The target is a GCN5 family N-acetyltransferase from Methylobacterium indicum.

Target sequence: MMTGFHLPLPDGDDRRPDPPDGDRLARLRFISAQARERYRSVPGLAGVADSPPLTEARFAACRVQVAVDDASGEIVGFAATRLLDGLLFLDNISVEAGASGRGIGTALLDRVRAWAARLNAPAITLTTFREPAWNGPWFRRHGFRPMPLDRIGPGLRAVMDR

Starting nanobody, numbered sequentially along the chain: QVQLQESGGGLVQPGGSLRLSCIASGRTSSLDDIGWFRQVPGKERTFVSGIYRSSGSTYYVNSVKGRFTISRDRAKNTVYLQMNSLKPEDTAVYYCAAIDDERFRLYWGQGTQVTVSS

Here is the predicted structure of the unmutated complex.
């Protein structure tokens, strides 16, 4: 069902990111890796399908919100955020390939917005590809705008230069 | 390059057991995670179980917990999936997958068919 999932609340009301659950690391990494397979058919971006997911160290530096399918109890998506240049950086958001089209990505992004508000972070930043419908166009429909070049901080510039 | 080779699939009756093997060859020292997916015709591959290389931590989807066990033999560069108490809904092509952080690659095996039927 399109609405048969929930986003577990983080433990307590701690204002710092929770470390990722080490027991679930492989699950999260495989969700991201499989989701990247769709780039294999995109001209100019096929190499992204071979990109690795976030490392264990990067997950440990992130707050991770998961989405859980109600019927199976399985993790079907996640969003990983961290502070970068004093803003909340969305390092990765991924939905399991078989669970796409259920509004899971939107729900995850809404939780990232709520977390930014709790932190009093003035903005959420990310990097994405301009053309595929699930990249730039999707984020623009969710209120994201291109960042002026003179406002890109050194941390985000390093991510972009990769 | 890394190549993954699955084996151990077959036809088994409900309640039976199979042991799948995944042998990794090539430059395997940079592989971080090895896991199993399965695919029913007309659907996407779905995650079954994984093992994180450095810690040995394992993860299972709920539908297989208590019935399937993932393990590894480091000397043989082999990962196993012991499948017990098999059910018809376990029928699928099973794929081994591995993540290589140094080469930024996801590798897949060729798949092995598992059929659980009377």
């Amino acid at each position: 069902m399109m609405t048969g999932f929930h986003l577990p609340l983080p433990d307590g009301d701690d204002r710092r990111p929770d470390p990722p659950d080490g027991d679930r690391l492989a699950r999260l990494r495989f969700i991201s890796a499989q989701a990247r397979e769709r780039y294999r058919s995109v001209p100019g971006l096929a190499g992204v399908a071979d990109s690795p997911p976030l490392t264990e160290a990067r997950f440990a530096a992130c707050r991770v919100q998961v989405a859980v399918d109600d019927a199976s109890g399985e993790i079907v998506g996640f969003a990983a955020t961290r502070l970068l240049d004093g803003l909340l950086f969305l390092d990765n958001i991924s939905v399991e390939a078989g669970a796409s089209g259920r509004g899971i990505g939107t729900a995850l992004l809404d939780r990232v917005r709520a977390w930014a508000a709790r932190l009093n972070a003035p903005a959420i930043t990310l990097t994405t590809f301009r053309e595929p419908a699930w990249n730039g166009p999707w984020f623009r429909r969710h209120g994201f705008r291109p960042m002026p070049l003179d406002r890109i901080g050194p941390g985000l510039r390093a991510v972009m230069d990769r | 390059q890394v190549q993954l080779q699955e084996s151990g699939g077959g036809l088994v009756q409900p309640g039976g057991s199979l042991r799948l093997s995944c042998i990794a060859s090539g430059r395997t020292s940079s592989l971080d995670d090895i896991g199993w997916f399965r695919q029913v015709p007309g659907k996407e591959r779905t995650f079954v179980s994984g093992i994180y290389r450095s810690s040995g931590s394992t993860y299972y989807v709920n539908s297989v917990k208590g019935r399937f066990t993932i393990s590894r033999d480091r000397a043989k560069n082999t990962v196993y999936l012991q499948m017990n108490s098999l059910k018809p809904e376990d029928t699928a092509v099973y794929y081994c997958a591995a993540i290589d952080d140094e080469r930024f690659r996801l590798y897949w095996g060729q798949g092995t068919q598992v059929t659980v039927s009377s």

All structures and outcomes here come from computer prediction, and none has been tested experimentally.

What does F104->G do in the binder's CDR3, where the phenylalanine rests on the target's S51 and P52 and shares a backbone hydrogen bond with S51?

Prediction: The variant scores far above the starting nanobody and becomes the working design. Glycine only brushes the target's D50, S51 and P52. The gain probably comes from shedding bulk or freeing the backbone beside this target loop.

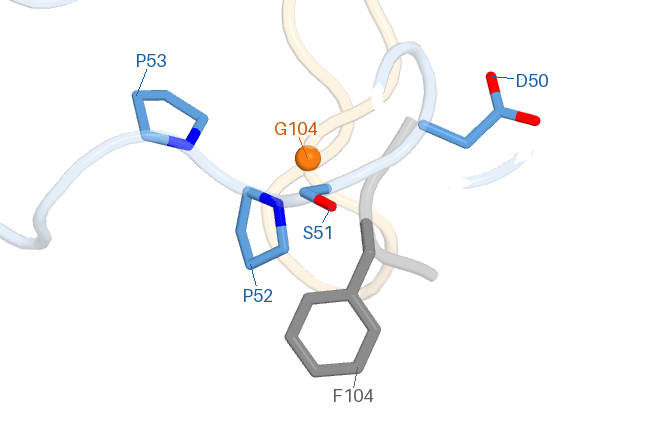
F104->G beside the target's D50, S51, P52 and P53, with the old side chain gray, the new one orange and target residues blue. Each close-up shows one of several predicted models, with close polar atoms joined by dashes; a bond that most other predictions lack is treated as absent in the text.

How does the binder take I99->V, which removes one carbon from a CDR3 side chain lying against the target's R29, F30, A33 and P53?

Prediction: It scores far below the working design and is dropped. No reliable bound arrangement emerges, which suggests that isoleucine's full reach is needed to fill this largely nonpolar patch.

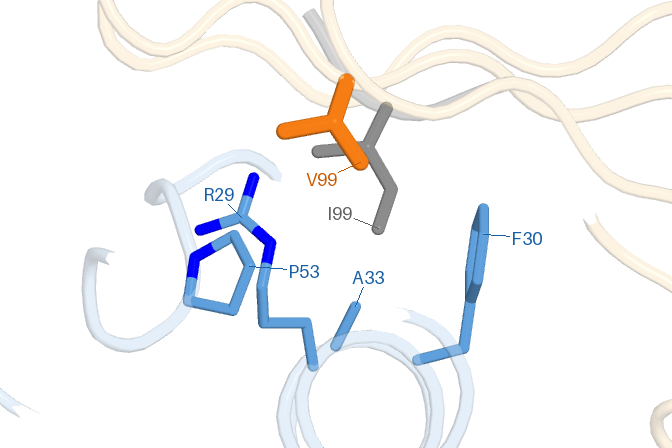
I99->V with the target's R29, F30, A33 and P53.

What follows from D32->L with Y59->E? The binder's D32, in CDR1, forms a salt bridge with the target's R29, while Y59, in CDR2, lies against the target's D23, R24 and R27.

Prediction: The pair scores below the working design. L32 finds no lasting contact, and E59 sits near the target's E74. Lost aromatic packing and repulsion between the glutamates are plausible causes, though the two substitutions cannot be judged separately.

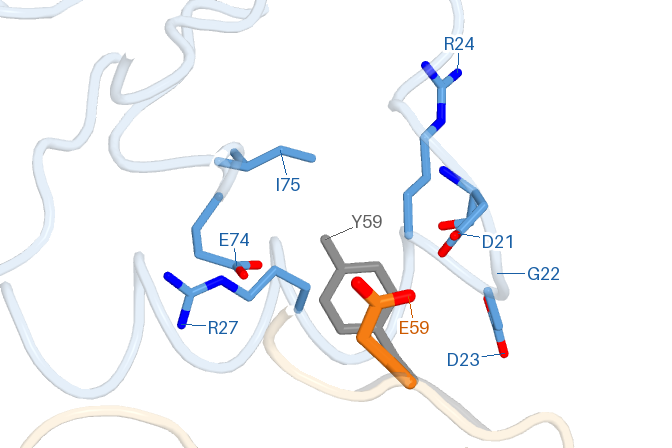
Y59->E with the target's D23, R24, R27 and E74 among the residues drawn.

The next round combines I34->M and Y52->S. What happens when the binder's I34, which grazes the target's F30, changes along with Y52, which contacts the target's L25 and hydrogen-bonds to E56?

Prediction: This version scores above the working design, and both substitutions are kept. M34 still just grazes F30, S52 has no consistent partner, and the binder's G104 gains a backbone hydrogen bond with the target's D50. The nanobody may settle better without the tyrosine, but neither change can claim the credit alone.

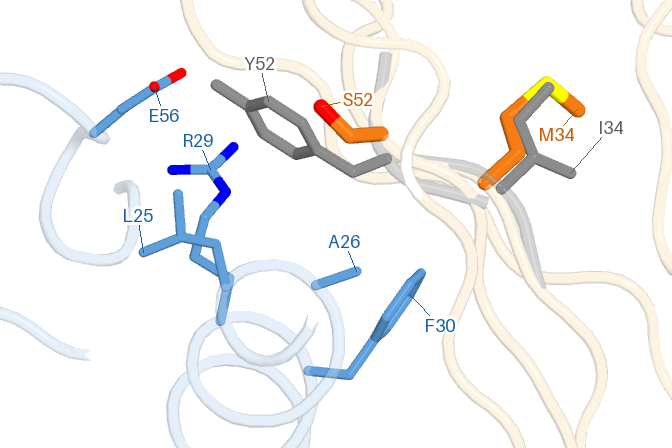
Y52->S and I34->M with the target's L25, A26, R29, F30 and E56.

What about L106->K in CDR3, where the binder's leucine nestles against the target's F30, A33, Q34 and E37?

Prediction: Lysine scores below leucine, which stays. K106 makes a salt bridge with the target's E37 and hydrogen bonds to the backbone of A33, A49 and D50, but it leaves F30 and approaches the positive R40. The binder also loses I99's contact with the target's A33 and G104's bond with D50. The new polar contacts apparently fail to repay the disturbed packing.

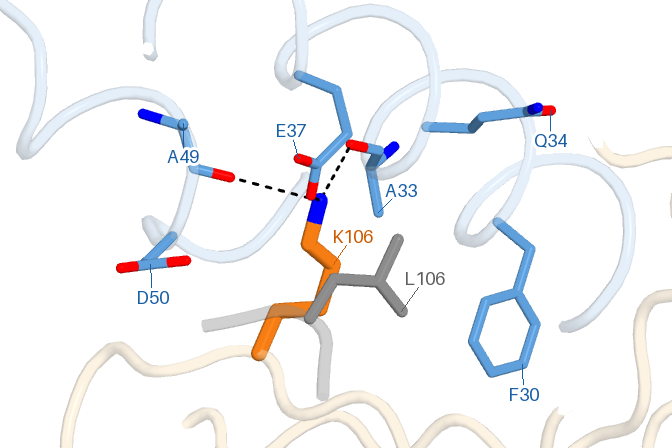
L106->K with the target's F30, A33, Q34, E37, A49 and D50.

How does L106->K fare together with I99->M, replacing both the leucine and the isoleucine that flank the target's F30 and A33?

Prediction: Again the result scores below the working design. K106 behaves as before, while M99 holds the target's R29, F30 and P53 but misses A33. The binder's D101 picks up the target's T55, but its D32 loses the salt bridge to R29. Methionine does not appear to make up for the lysine.

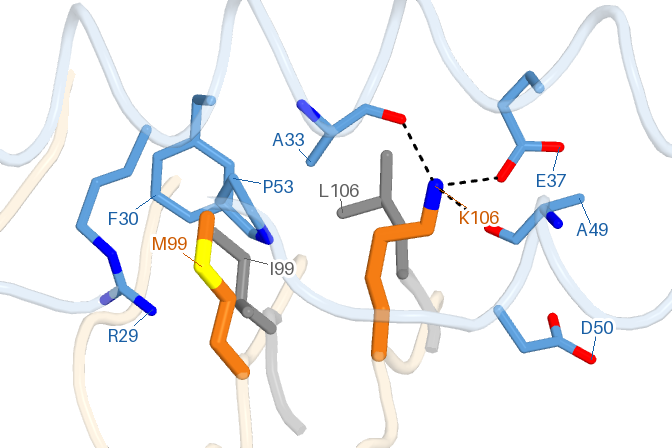
L106->K and I99->M with the target's R29, F30, A33, E37, A49, D50 and P53.

What comes of A97->G with G104->D? In CDR3, A97 touches the target's F30, and G104 bonds to the target's D50 backbone to backbone.

Prediction: The combination scores far below the working design, and its position on the target is uncertain. Glycine removes a methyl group from beside F30, and aspartate would bring a negative charge near D50. Either could be responsible.

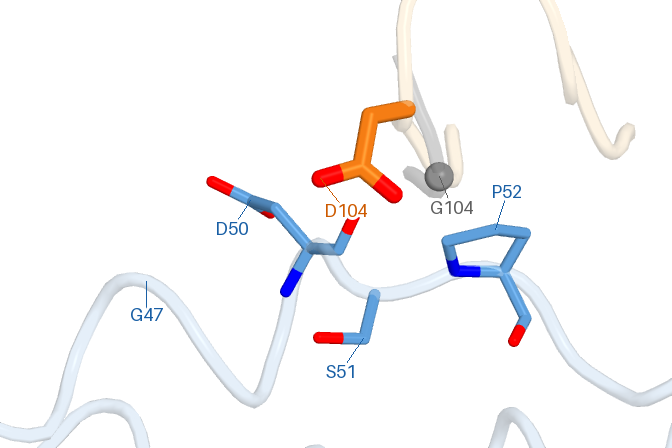
G104->D laid onto the working design's pose, with the target's G47, D50, S51 and P52.

Now take T58->A with G104->S. What happens when the binder's T58, in light contact with the target's D23, shrinks while the glycine beside the target's D50 gains a small side chain?

Prediction: Together they score below the working design. A58 remains marginal, and S104 rests on the target's S51 and P52 without the backbone bond to D50. Position 104 seems the likelier cause, as its contacts change more.

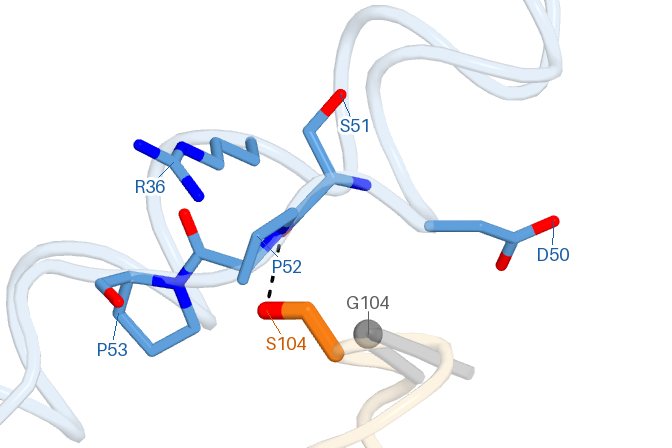
G104->S with the target's R36, D50, S51, P52 and P53.

Where do G50->Y and G104->Y lead? The binder's G50, in CDR2, just reaches the target's A26, and G104 lies along the target's D50.

Prediction: The double tyrosine scores far below the working design and cannot be placed on the target with confidence. Crowding at one or both sites is a reasonable guess.

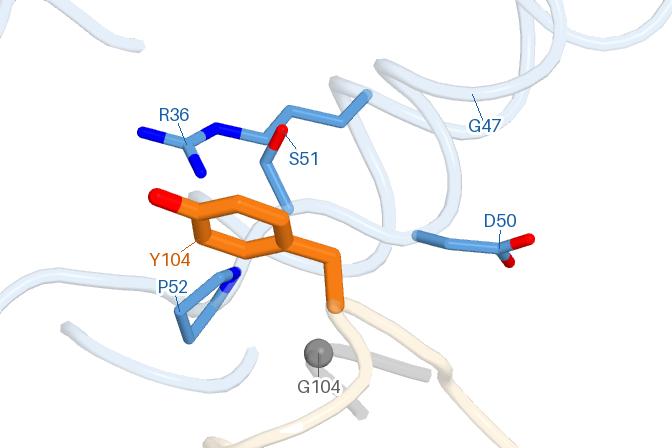
G104->Y laid onto the working design's pose, with the target's R36, G47, D50, S51 and P52.

What if A97->V accompanies I99->V, enlarging one binder side chain on the target's F30 while shortening another that contacts R29, F30, A33 and P53?

Prediction: This scores far below the working design, with no dependable binding geometry. I99->V does the same alone, so the round shows only that extra bulk at 97 does not rescue it.

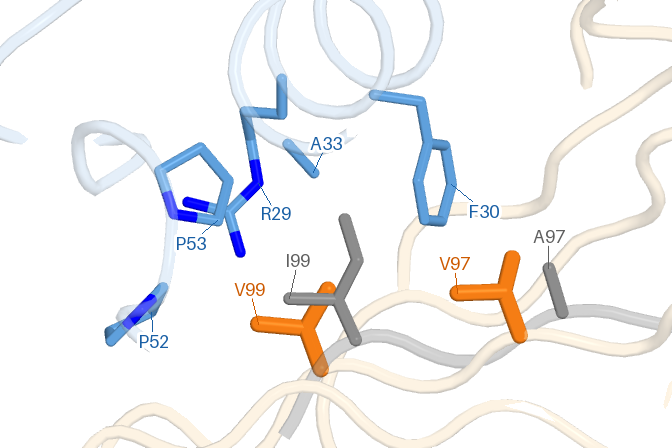
I99->V and A97->V with the target's R29, F30, A33, P52 and P53.

How do G50->D and R105->K perform? The binder's G50 skims the target's A26, and its R105, in CDR3, leans on and salt-bridges the target's D50.

Prediction: They score far below the working design. The new aspartate presses on the target's A26 and F30 and bonds to the backbone of R27, while the binder's D33 and F47 both lose hold of F30. K105 has only a backbone bond to the target's D50. A charge intruding beside F30 looks the more disruptive change, although it is not tested alone.

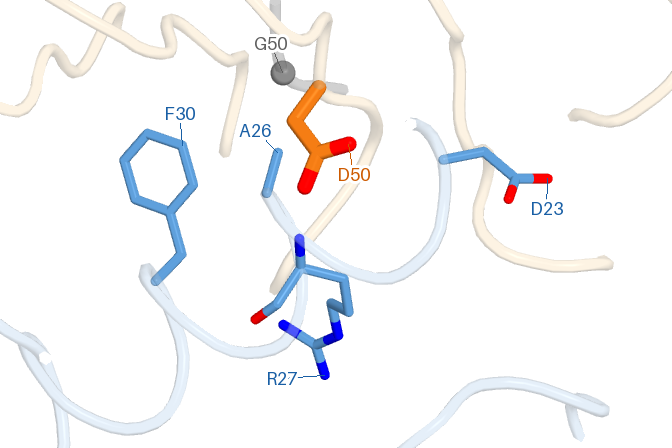
The binder's G50->D with the target's D23, A26, R27 and F30.

What is the effect of S54->K with G104->R? The binder's S54, in CDR2, is at the fringe of the target's E56, and G104 bonds to the backbone of the target's D50.

Prediction: The variant scores below the working design. Neither positive charge pairs with its acidic neighbor: K54 has no stable contact, and R104 lies on the target's P52. The backbone bond at 104 is gone, which may explain part of the drop.

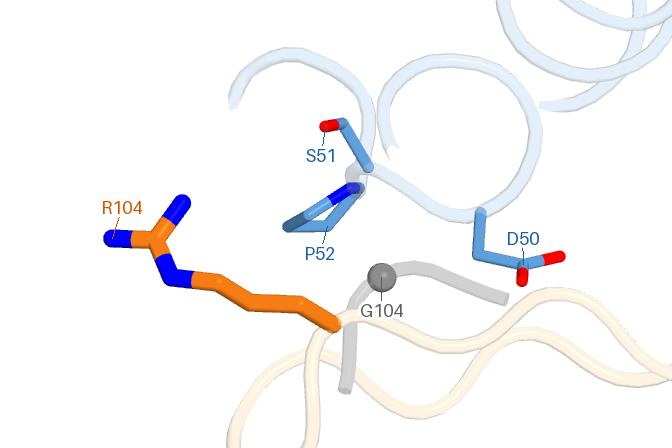
G104->R with the target's D50, S51 and P52.

What does S57->Q bring to CDR2, where the binder's serine only grazes the target's G22 and D23?

Prediction: It scores about level with the working design and is not adopted. Glutamine fits more closely against G22 and D23, but this added contact seems to count for little.

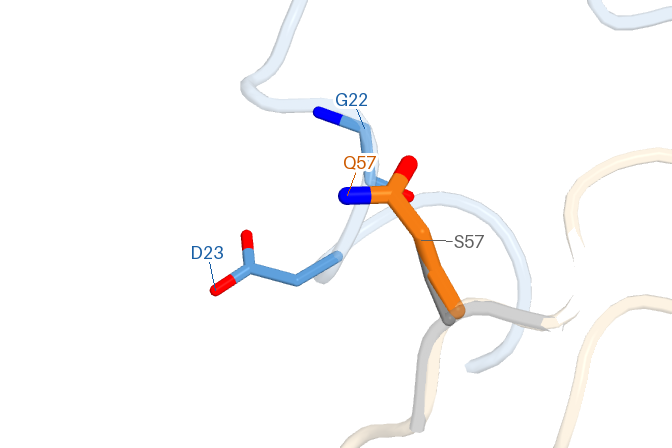
S57->Q with the target's G22 and D23.

D32->S and R105->A each remove a charge. How does the binder respond, given that D32 pairs with the target's R29 and R105 with the target's D50?

Prediction: There is essentially no change, and the working design stands. S32 hydrogen-bonds to R29, and A105 hardly reaches D50. The binder's S52 gains a hydrogen bond to the target's E56, while its D33 comes near that same acid. Neither salt bridge appears essential.

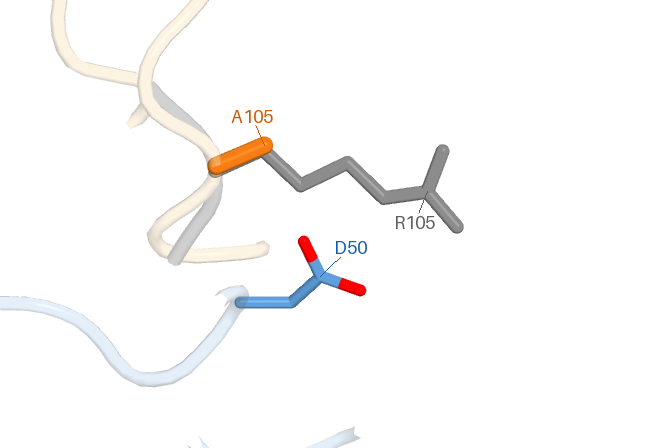
R105->A with the target's D50.

And D33->G with S57->D? The binder's D33, in CDR1, contacts the target's A26, R29 and F30 and forms a salt bridge with R29, while S57 skirts the target's G22 and D23.

Prediction: This pair scores far below the working design. G33 keeps only faint contact with R29 and F30, and D57 rests on G22. Farther off, the binder's framework residues F37 and R45 let go of the target's Q34, and its W108 loses a hydrogen bond to the target's E37. Removing D33 may loosen the whole fit, though an acid near the target's D23 could also contribute.

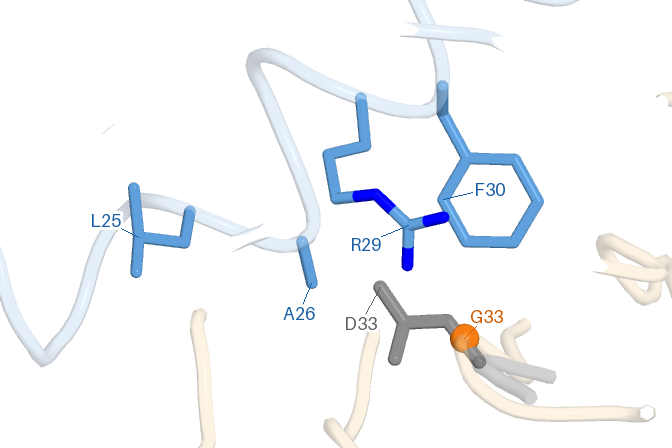
D33->G with the target's L25, A26, R29 and F30.

What results from I99->T with L106->V? Both original binder residues touch the target's F30 and A33, with I99 extending to R29 and P53, and L106 to Q34 and E37.

Prediction: The design scores far below the working one, and no trustworthy complex forms in the model. Both replacements are shorter and threonine is polar, so the nonpolar patch is probably left underfilled.

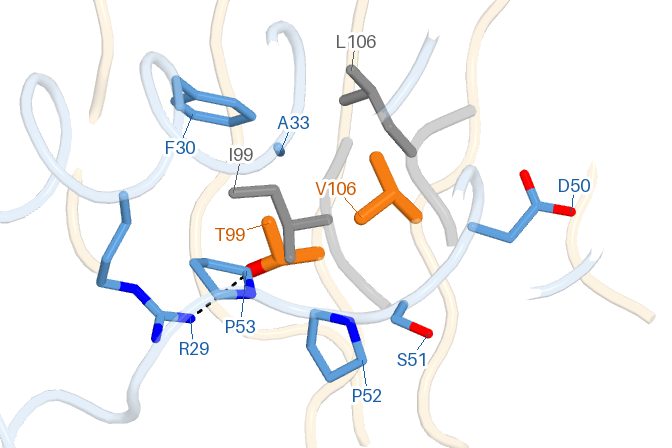
L106->V and I99->T with the target's R29, F30, A33 and the stretch from D50 to P53.

How does D32->G work with S57->L, changing the binder's salt bridge to the target's R29 and its slight contact with G22 and D23?

Prediction: The pair scores above the working design and is carried forward. G32 makes no regular contact, while L57 lies against G22 and D23. The binder's S52 gains a hydrogen bond to the target's E56, and its N62 gains one to the target's E74, although its D33 now sits near E56. Glutamine reaches the same target residues without benefit, so leucine's nonpolar surface or a more flexible CDR1 may be what helps.

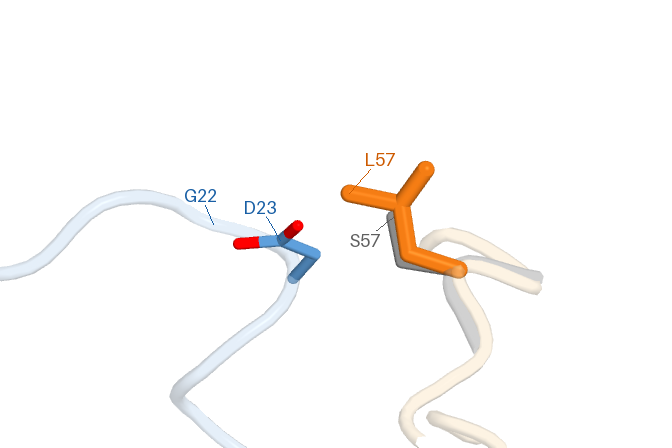
S57->L with the target's G22 and D23.

What does D33->Y do, when the binder's aspartate touches the target's A26 and F30 and pairs with R29, yet sits near the like-charged E56?

Prediction: Tyrosine scores below aspartate and is set aside. It spreads over the target's L25, A26, R29, F30 and E56 and hydrogen-bonds to E56. However, the salt bridge disappears, as do the bonds from the binder's S52 and S54 to E56 and one from N62 to E74. The broader contact seems not to cover those losses.

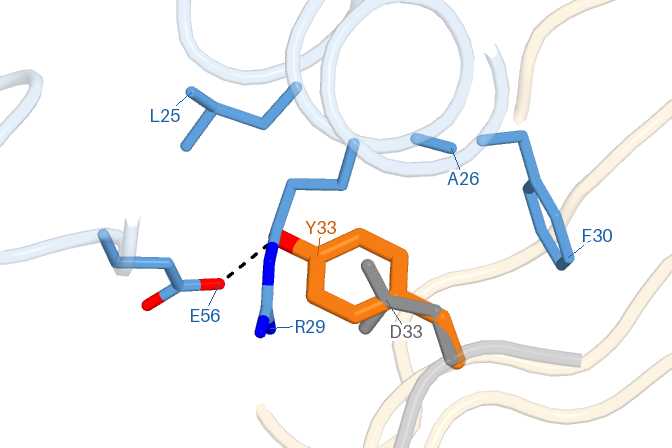
D33->Y with the target's L25, A26, R29, F30 and E56.

The best design overall carries D32->G, I34->M, Y52->S, S57->L and F104->G. It scores far above the starting nanobody, and its interface is predicted with confidence.

Final sequence: QVQLQESGGGLVQPGGSLRLSCIASGRTSSLGDMGWFRQVPGKERTFVSGISRSSGLTYYVNSVKGRFTISRDRAKNTVYLQMNSLKPEDTAVYYCAAIDDERGRLYWGQGTQVTVSS

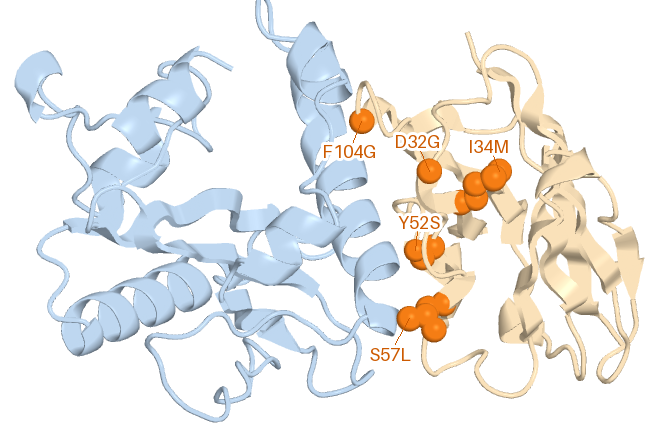
The whole final complex, with the target pale blue, the binder pale orange and the side chains that differ from the start as orange spheres.

The predictions favor a binder that surrounds the target's F30 and neighboring A33 with well-fitted nonpolar side chains: isoleucine at 99 and leucine at 106, supported by A97 and the framework's F37 and F47. They also favor aspartate at binder position 33, which joins D101 in pairing with the target's R29, and glycine at 104 beside the target's D50 to P52.

Around this core, the preferred binder has serines at 52 and 54 bonding to the target's E56, L57 and Y59 along the helix that carries D23, and N62 bonding to E74. Most support for these comes from combined substitutions or modelled contacts alone. The charges at binder positions 32 and 105 look dispensable.

The predictions argue against shortening I99, putting lysine at 106, or giving 104 a side chain. More tentatively, they disfavor filling the space at binder position 50 or placing acids near the target's own. On this surface, added contacts tend to disappoint when they disturb the packing on F30 or the pairing of the binder's D33 with R29.